Client: The target is acyl carrier protein from the Burkholderia cepacia complex: MQPVTDHEPADQTRTALEGQIITALAGILDCDAETLSPIGRFDELGLDSLTSFRFAARLEEQLGTAIDVEWLYDYPTPGDLAAFLCTQC

The starting design is an antibody Fv: VH: QVQLQQSGPELVRPGVSVKISCKGSGYTFTDYLMHWVKQSHAESLEWIGVISPDTGLTNYNQKFKDKATMTVDISSSTAYLELARLTSEDSAIYYCARQMEGGLGLAYWGQGTLVTVSS VL: DIVMTQTPKFLLVSAGDKVTITCKASQSISNYLTWYQQKPGQSPKLLIYYASNRYTGVPDRFTGSGYGTDFTFTISTVQAEDLAVYFCQQTYNFRRTFGGGTKVEIK

Backbone model:
């Protein structure tokens, strides 16, 4: 039997959400995603008010759910934010 | 001219599974999330889930997690919804819907696929 | 689940009347509320997103407002072609939920 699709579907998991958050963050910061860590704090990476808003808006569209910019302060790392988003399912 | 064309109506017996297709055209299939929605009657809409054609990642309404399976075939720009072990409670119209650009609304909808489970 | 309570369930109005539909969320959803119109025999159509933004091509007579838990949808001067069921939907979390719908009929 031949493979049927390019992608098998999967539930959003904490690890997958971390990856998506890191990829979006790398795009906003114009750096390689490999240099970013799930425990790295957003505020220590130099996000200002404008770039934080752009980051939240990009994630919101990519994930299909609300991303409130205040959550970047309440859940200040990719790992923290992913864990929170998992509770919102 | 975004279009979502769904497969035709299904009349089935209880216990059977069905697989509904939704072919997207007029846009880049992998750029936008695809949602599925159930309409049991005129005033009852329920969100089933969302799939990213780019990553294959899904998020299901927990109510449908053991009932529904969402997949995509990028090469044919087609999303699929499979419904398992059908009962009369699964009789409904099922829609695919593409998320809008720049927001969370569902801007483009398929025509709907009527599933009727005879009892 | 975030419960969306939509009222009224039914409106019978005359052409030219103002229609007001309310959705109340069981918790704050900020402005993450969307309104849809579904005419008989048709798929839903997006009208309003982020509580107050009209989607492309939506006539000015359709407006939305609200923030937090209380949201309002208004048709300022209803027309015969506005006969439909109207739904709100919260988009605050992954598990989106719809209101119960409001059927609008024109005398």
């Amino acid at each position: 039997m031949q493979p049927v699709t390019d992608h098998e579907p999967a539930d959003q998991t904490r690890t997958a959400l971390e990856g998506q958050i890191i990829t979006a963050l790398a795009g906003i910061l114009d750096c390689d995603a490999e240099t970013l860590s799930p425990i790295g704090r957003f505020d220590e990476l130099g996000l200002d008010s404008l770039t934080s808003f752009r980051f939240a808006a990009r994630l919101e569209e990519q994930l299909g759910t609300a991303i409130d910019v205040e959550w970047l302060y309440d859940y200040p790392t990719p790992g923290d934010l992913a864990a929170f988003l998992c509770t919102q399912c | 001219q975004v279009q979502l064309q769904q497969s035709g109506p299904e009349l089935v017996r209880p216990g059977v599974s069905v697989k509904i297709s939704c072919k997207g055209s007029g846009y880049t299939f992998t750029d936008y999330l695809m949602h599925w929605v159930k309409q049991s009657h005129a005033e009852s809409l329920e969100w089933i889930g969302v799939i990213s054609p780019d990553t294959g990642l899904t998020n299901y309404n927990q109510k449908f997690k053991d009932k529904a399976t969402m997949t995509v075939d990028i090469s044919s720009s087609t999303a699929y919804l499979e419904l398992a072990r059908l009962t009369s409670e699964d009789s409904a119209i099922y829609y695919c819907a593409r998320q809008m650009e720049g927001g969370l609304g569902l801007a483009y909808w398929g025509q709907g696929t009527l599933v009727t489970v005879s009892s | 689940d975030i419960v969306m309570t939509q009222t009224p369930k039914f409106l019978l109005v005359s052409a030219g009347d103002k229609v007001t539909i309310t959705c109340k969320a069981s918790q704050s959803i900020s402005n993450y509320l969307t309104w849809y119109q579904q005419k008989p025999g048709q798929s839903p159509k997006l009208l309003i997103y982020y509580a107050s933004n009209r989607y492309t091509g939506v006539p000015d007579r359709f407006t939305g407002s609200g923030y937090g838990t209380d949201f309002t949808f208004t048709i300022s001067t209803v027309q015969a072609e506005d006969l439909a069921v109207y739904f709100c939907q919260q988009t605050y979390n992954f598990r989106r939920t719809f209101g119960g719908g409001t059927k609008v009929e024109i005398k």

How does it sit?

Consultant: The structures and binding outcomes here all come from prediction, with nothing measured. Numbering is sequential along each chain. Antibody residues carry HC or LC, for heavy or light chain, and unprefixed residues are the target's.

CDR-H2 lies along the stretch from A10 to Q20. CDR-H3 and the light-chain loops gather around E60 to A66, where a helix runs into a loop. HC L33 rests on L63, LC Y32 and LC Y50 hydrogen-bond to E60, and LC R96 bonds to the G64 backbone.

Client: What happens with HC D54→S + HC N59→D + HC G102→S + LC Y92→I?

Consultant: HC D54 grazes H7, HC N59 rests on Q12, the HC G102 backbone bonds to E61, and LC Y92 brushes T65, A66 and W71. Computed binding goes down sharply. No reliable pose emerges, so there are no contacts to explain why.

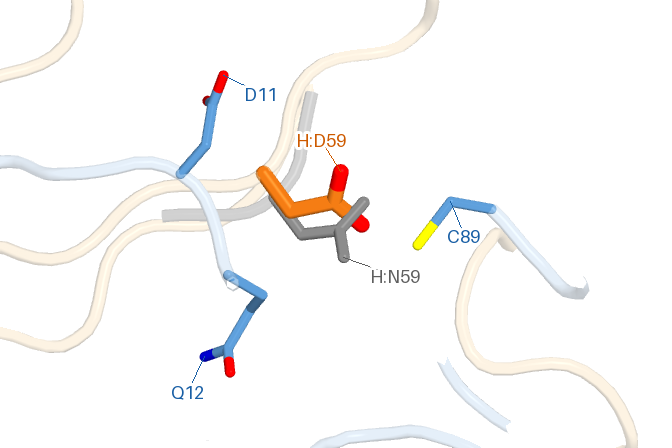
HC N59→D overlaid on the earlier pose near D11, Q12 and C89, with the old side chain gray, the new one orange and target residues blue. Throughout, dashed lines are the polar contacts of just the one model drawn; some don't hold up in repeat predictions, and the text doesn't count them.

Client: And HC T58→F + HC N59→I + HC E101→D?

Consultant: HC T58 hydrogen-bonds with A10, D11 and Q12, HC N59 meets Q12, and HC E101 skims E61. Computed binding holds roughly level. In a shifted pose, HC F58 lies against T5 and D6, HC I59 reaches C89, and HC D101 still skims E61. New packing may offset the lost bonds.

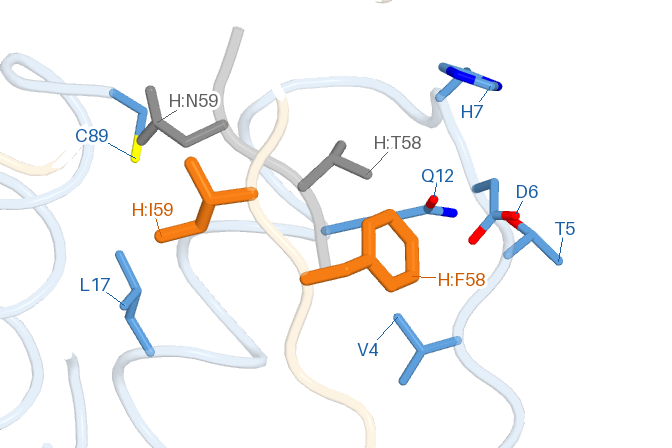
HC T58→F + HC N59→I, with T5, D6, Q12 and C89.

Client: What about HC L57→S + HC G102→N + LC N93→S?

Consultant: HC L57, in CDR-H2, lies against Q12, A16 and Q20. HC G102 bonds to E61, and LC N93 grazes T65 and Q88. Computed binding goes down steeply. The pose moves and HC S57 loses its hold, while HC N102 keeps the backbone bond. Losing leucine's nonpolar surface is a plausible cause.

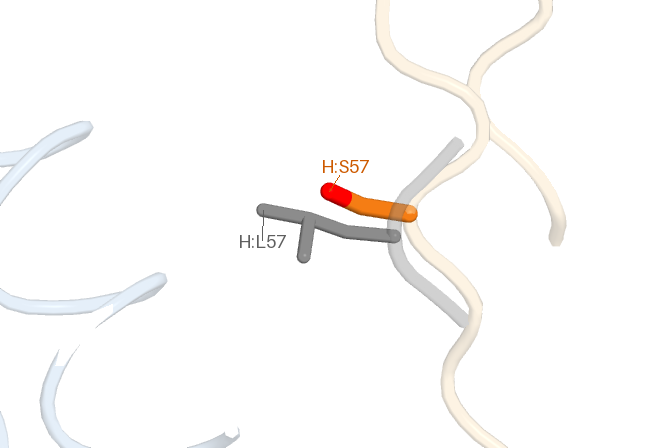
HC L57→S, with the old binder overlaid on the new pose and no target residue near enough to draw.

Client: How does HC D54→Y + HC L57→T + LC Y32→M fare?

Consultant: Besides HC D54 near H7 and HC L57 on the helix, this changes LC Y32, which bonds to E60 and leans on E60 and A66. There is a large drop in computed binding. The antibody repositions, with HC Y54 making no lasting contact, HC T57 keeping only Q20, and LC M32 only A66. Methionine cannot replace tyrosine's hydroxyl bond, which may compound the reduced packing.

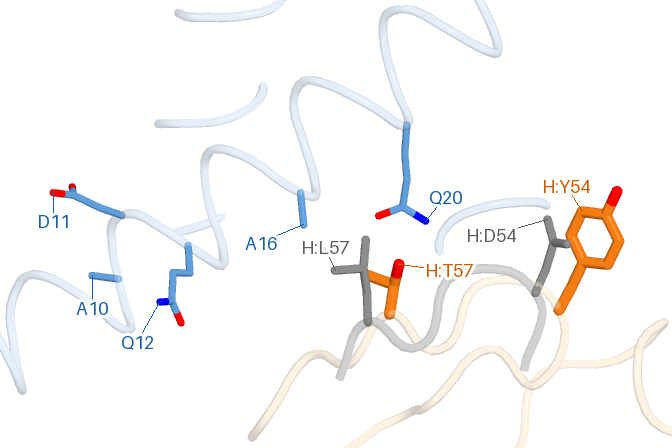
HC L57→T + HC D54→Y, with Q12, A16 and Q20.

Client: And HC L33→K + HC N59→K + LC Y92→F + LC F94→W?

Consultant: HC L33 touches L63, HC N59 touches Q12, and LC Y92 brushes the loop. LC F94, in CDR-L3, sits against L63, T65 and C89, its backbone bonding to T65. Computed binding goes down. Yet LC W94 reaches L17 and L85, LC F92 bonds to T65 and A66, and HC K33 bonds to the Q62 backbone. HC K59 only grazes T13, and LC T91 loses its backbone bond to A66. Lysine's charge beside nonpolar L63 might outweigh the gains.

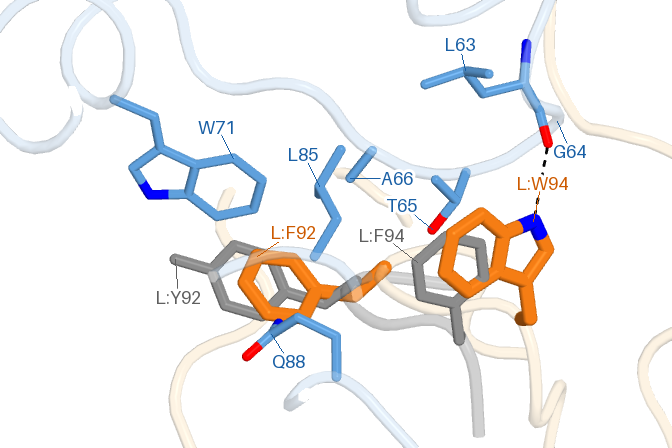
LC F94→W + LC Y92→F, with L63, T65, A66, W71 and L85.

Client: What does HC L104→G do?

Consultant: This CDR-H3 leucine covers E60, G64 and T65. Without it, computed binding goes down a long way, and no dependable pose remains. Glycine removes the side chain and adds flexibility, so the leucine probably both fills space and steadies the loop.

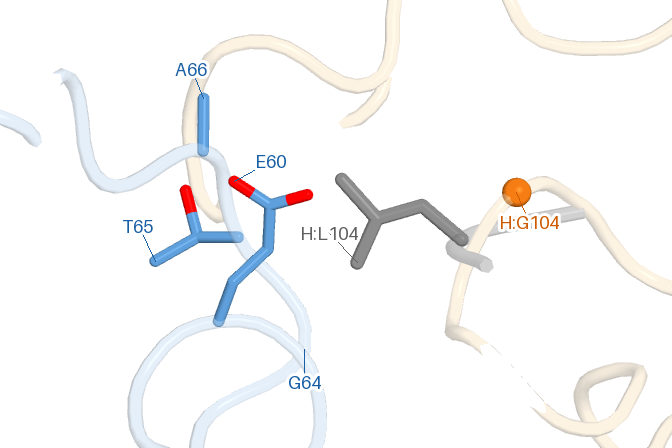
HC L104→G overlaid on the earlier pose, with E60, G64, T65 and A66.

Client: What of HC L57→N + LC Y92→K + LC F94→K?

Consultant: HC L57 meets the helix around A16, LC Y92 skims T65, A66 and W71, and LC F94 touches L63, T65 and C89. Computed binding falls heavily. In the altered pose, HC N57 has no stable contact and LC K94 packs only against T65, though LC K92 makes backbone bonds to T65 and A66. Polar side chains seem poor replacements on these largely nonpolar surfaces.

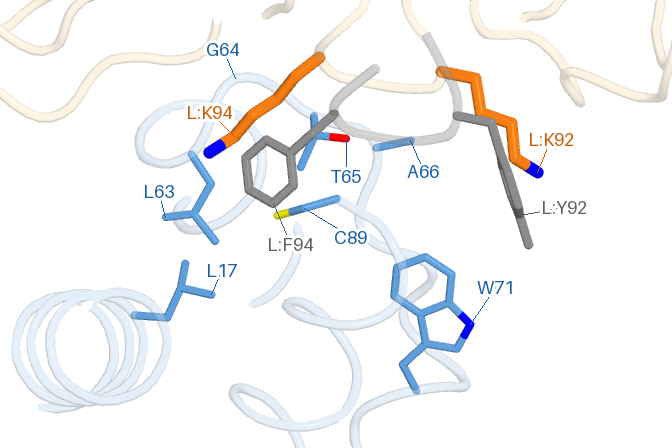
LC F94→K + LC Y92→K, with L63, T65, A66 and C89.

Client: And HC T55→N + HC Q99→I + LC R95→N + LC R96→L?

Consultant: HC T55 grazes H7 and LC R95 grazes Q88, while HC Q99 and LC R96 bond to the backbone of E61 and G64 respectively. This variant takes computed binding down. Both bonds disappear, the pose slides, and LC F94 leaves L63 and C89. Isoleucine and leucine side chains cannot hydrogen-bond, which may contribute.

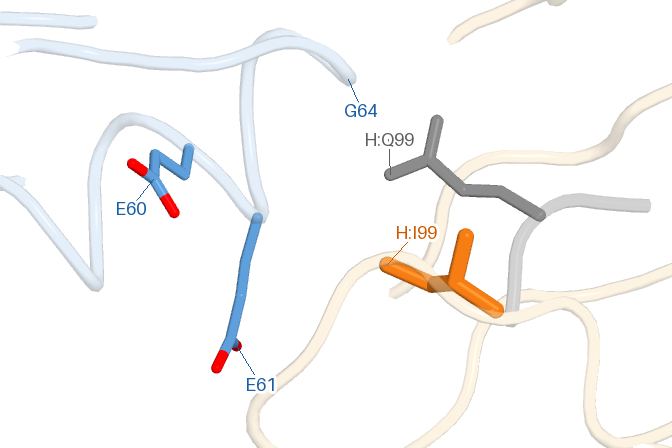
HC Q99→I, with E60, E61 and G64.

Client: What about HC L57→F?

Consultant: The leucine contacts Q12, A16 and Q20. Computed binding goes up, making this the best design so far. Phenylalanine touches A16, L17, Q20 and L63, apparently bridging two helices with its larger ring. LC F94 gives up C89 but gains L17, L85 and a backbone bond to Q88. HC Q99 loses its E61 bond, so that bond looks dispensable.

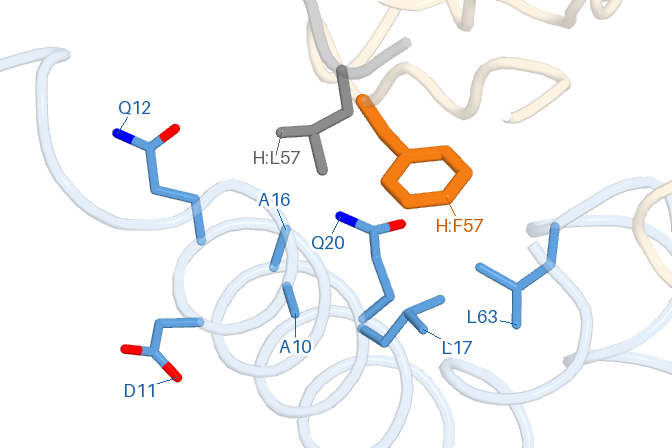
HC L57→F, with A16, L17, Q20 and L63.

Client: Keeping HC F57, what about HC D54→A + HC T55→V + HC Q99→E + LC N93→G?

Consultant: HC D54 now has no lasting contact, HC T55 brushes Q20, HC Q99 brushes E61 and G64, and LC N93 rests on Q88. Down goes computed binding, by a wide margin. HC V55 packs against Q20, but the pose changes, HC F57 leaves Q20 and L63, and LC G93 loses Q88. HC E99 touches nothing steadily, perhaps repelled by E60 and E61.

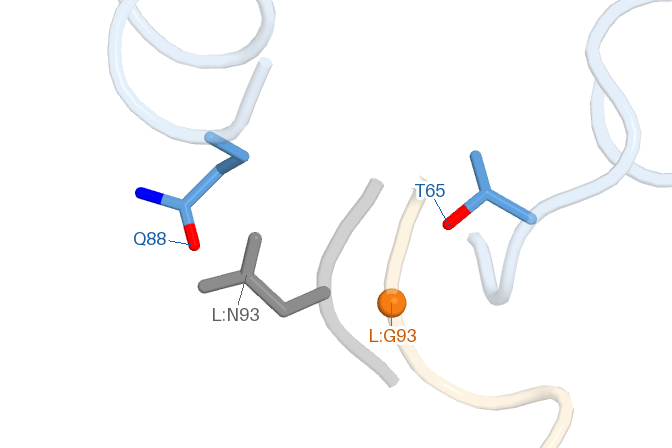
LC N93→G, with T65 and Q88.

Client: And HC L33→I + HC V50→L + HC G102→A + LC T91→V?

Consultant: HC L33 contacts L63, HC V50 skims it, and the backbones of HC G102 and LC T91 bond to E61 and A66 respectively. Computed binding goes down. Both bonds and the L63 contact at HC 33 survive, and HC L50 meets G64. However, HC F57 loses A16 and L63, and LC F94 trades L85 for C89. The reshaped neighbors may unsettle both rings.

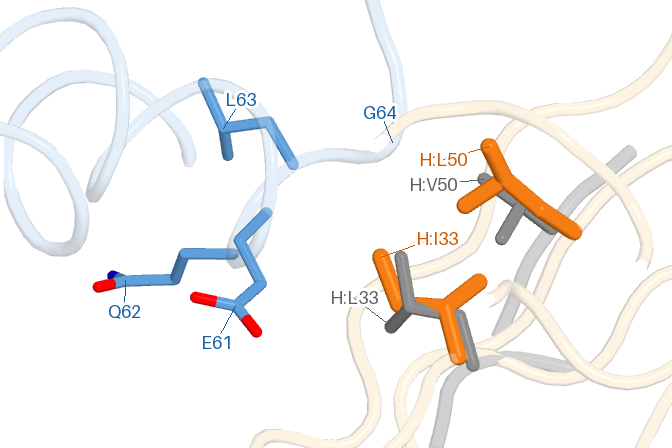
HC L33→I + HC V50→L, with L63 and G64.

Client: What does LC N93→H do?

Consultant: The asparagine lies against Q88. Computed binding is essentially unchanged, so the substitution is not kept. Histidine makes the same contact, suggesting either side chain serves.

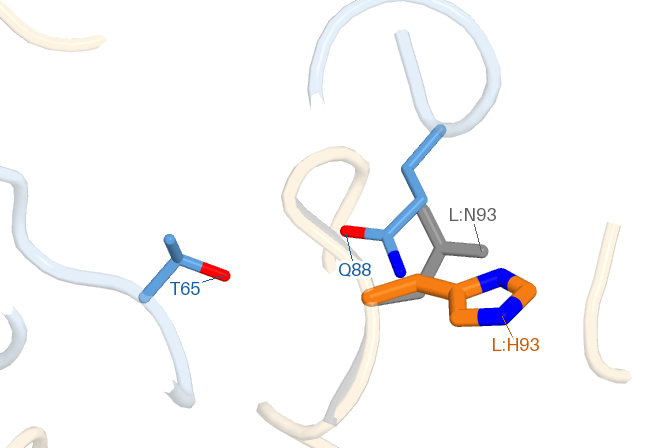
LC N93→H, with T65 and Q88.

Client: How about HC N59→I + HC G102→K + LC F94→Y?

Consultant: HC N59 grazes T13 and C89, and HC G102 bonds to E61. LC F94 contacts L17, L63, T65, L85 and Q88, with backbone bonds to T65 and Q88. Computed binding goes up, and all three carry forward. LC Y94 keeps those contacts, adds C89 and bonds to the L63 backbone. HC I59 meets L17, HC Q62 gains a backbone bond with C89, and HC K102 merely brushes E61. Tyrosine's hydroxyl and isoleucine's packing probably help, though neither is isolated.

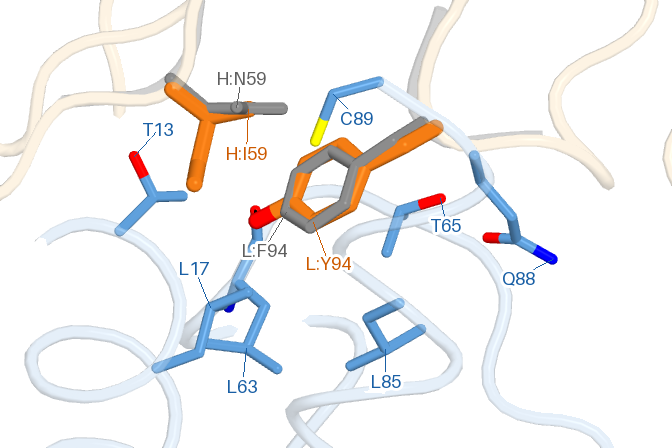
LC F94→Y + HC N59→I, with L17, L63, L85, Q88 and C89.

Client: From there, HC S52→N + HC G56→S + HC T58→F + LC N93→H?

Consultant: The three CDR-H2 residues have no steady contact at this point, and LC N93 touches Q88. Computed binding rises, so this becomes the best design so far. HC N52 grazes Q62, HC S56 and HC F58 make no lasting contact, LC H93 stays on Q88, and LC Y92 now reaches D68. These small changes do not clearly explain the gain.

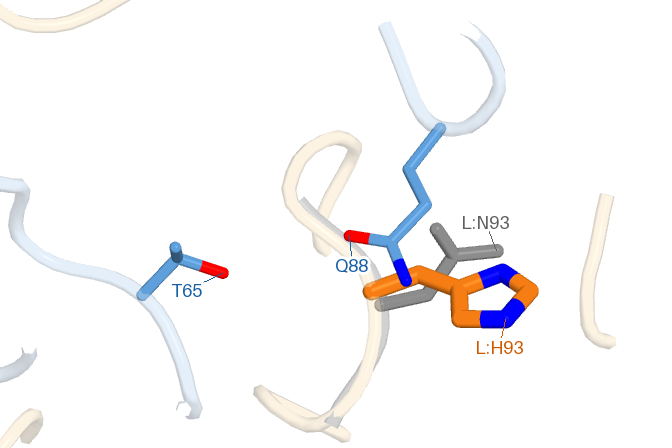
LC N93→H, with T65 and Q88.

Client: And LC T91→S + LC H93→Q + LC Y94→H?

Consultant: LC T91 bonds to A66, LC H93 meets Q88, and LC Y94 spans L17, L63, T65, L85, Q88 and C89. Computed binding goes down sharply. LC S91 and LC Q93 keep their contacts and add backbone bonds to T65. LC H94 still bonds to L63 and T65 but packs only against T65, and LC Y92 loses D68. The smaller, more polar ring likely leaves the leucines poorly covered.

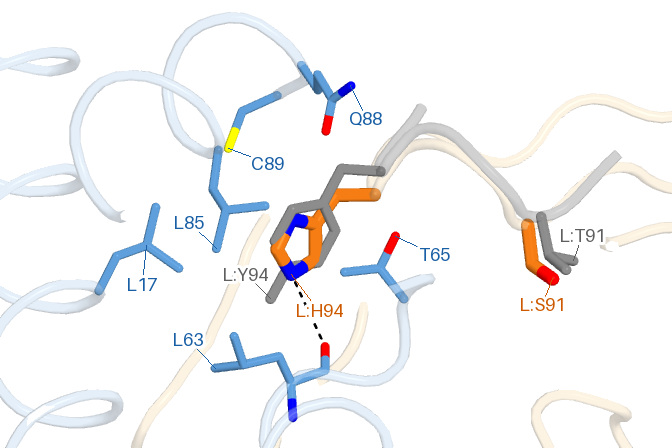
LC Y94→H + LC T91→S, with L17, L63, T65 and L85.

Client: Which design is best overall?

Consultant: The one combining HC S52→N + HC G56→S + HC L57→F + HC T58→F + HC N59→I + HC G102→K + LC N93→H + LC F94→Y. Its computed binding is far above the start, and its interface is confidently predicted. The sequence is: VH: QVQLQQSGPELVRPGVSVKISCKGSGYTFTDYLMHWVKQSHAESLEWIGVINPDTSFFIYNQKFKDKATMTVDISSSTAYLELARLTSEDSAIYYCARQMEKGLGLAYWGQGTLVTVSS VL: DIVMTQTPKFLLVSAGDKVTITCKASQSISNYLTWYQQKPGQSPKLLIYYASNRYTGVPDRFTGSGYGTDFTFTISTVQAEDLAVYFCQQTYHYRRTFGGGTKVEIK

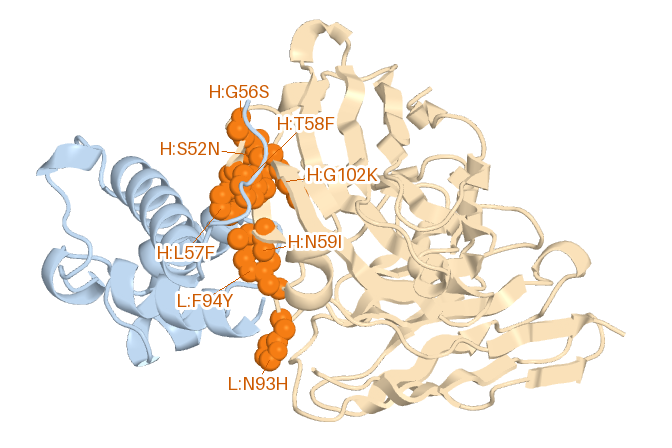
The final complex, with the target pale blue, the binder pale orange and side chains that differ from the start as orange spheres.

Client: So what does this target want?

Consultant: The predictions favor covering the nonpolar patch around L17, L63 and L85 with phenylalanine at HC 57 and tyrosine at LC 94, flanked by isoleucine at HC 59. They also favor leucine at HC 104 over G64 and T65. Polar contacts complete the interface: LC Y32 and LC Y50 bond to E60, LC Y92 to D68, and LC R96 to G64, while the CDR-L3 backbone bonds to T65, A66 and Q88.

They disfavor glycine at HC 104, small polar residues at HC 57, and lysine or histidine at LC 94. Only the HC L57→F gain and the HC L104→G loss are pinned to single substitutions, so the other preferences are more tentative.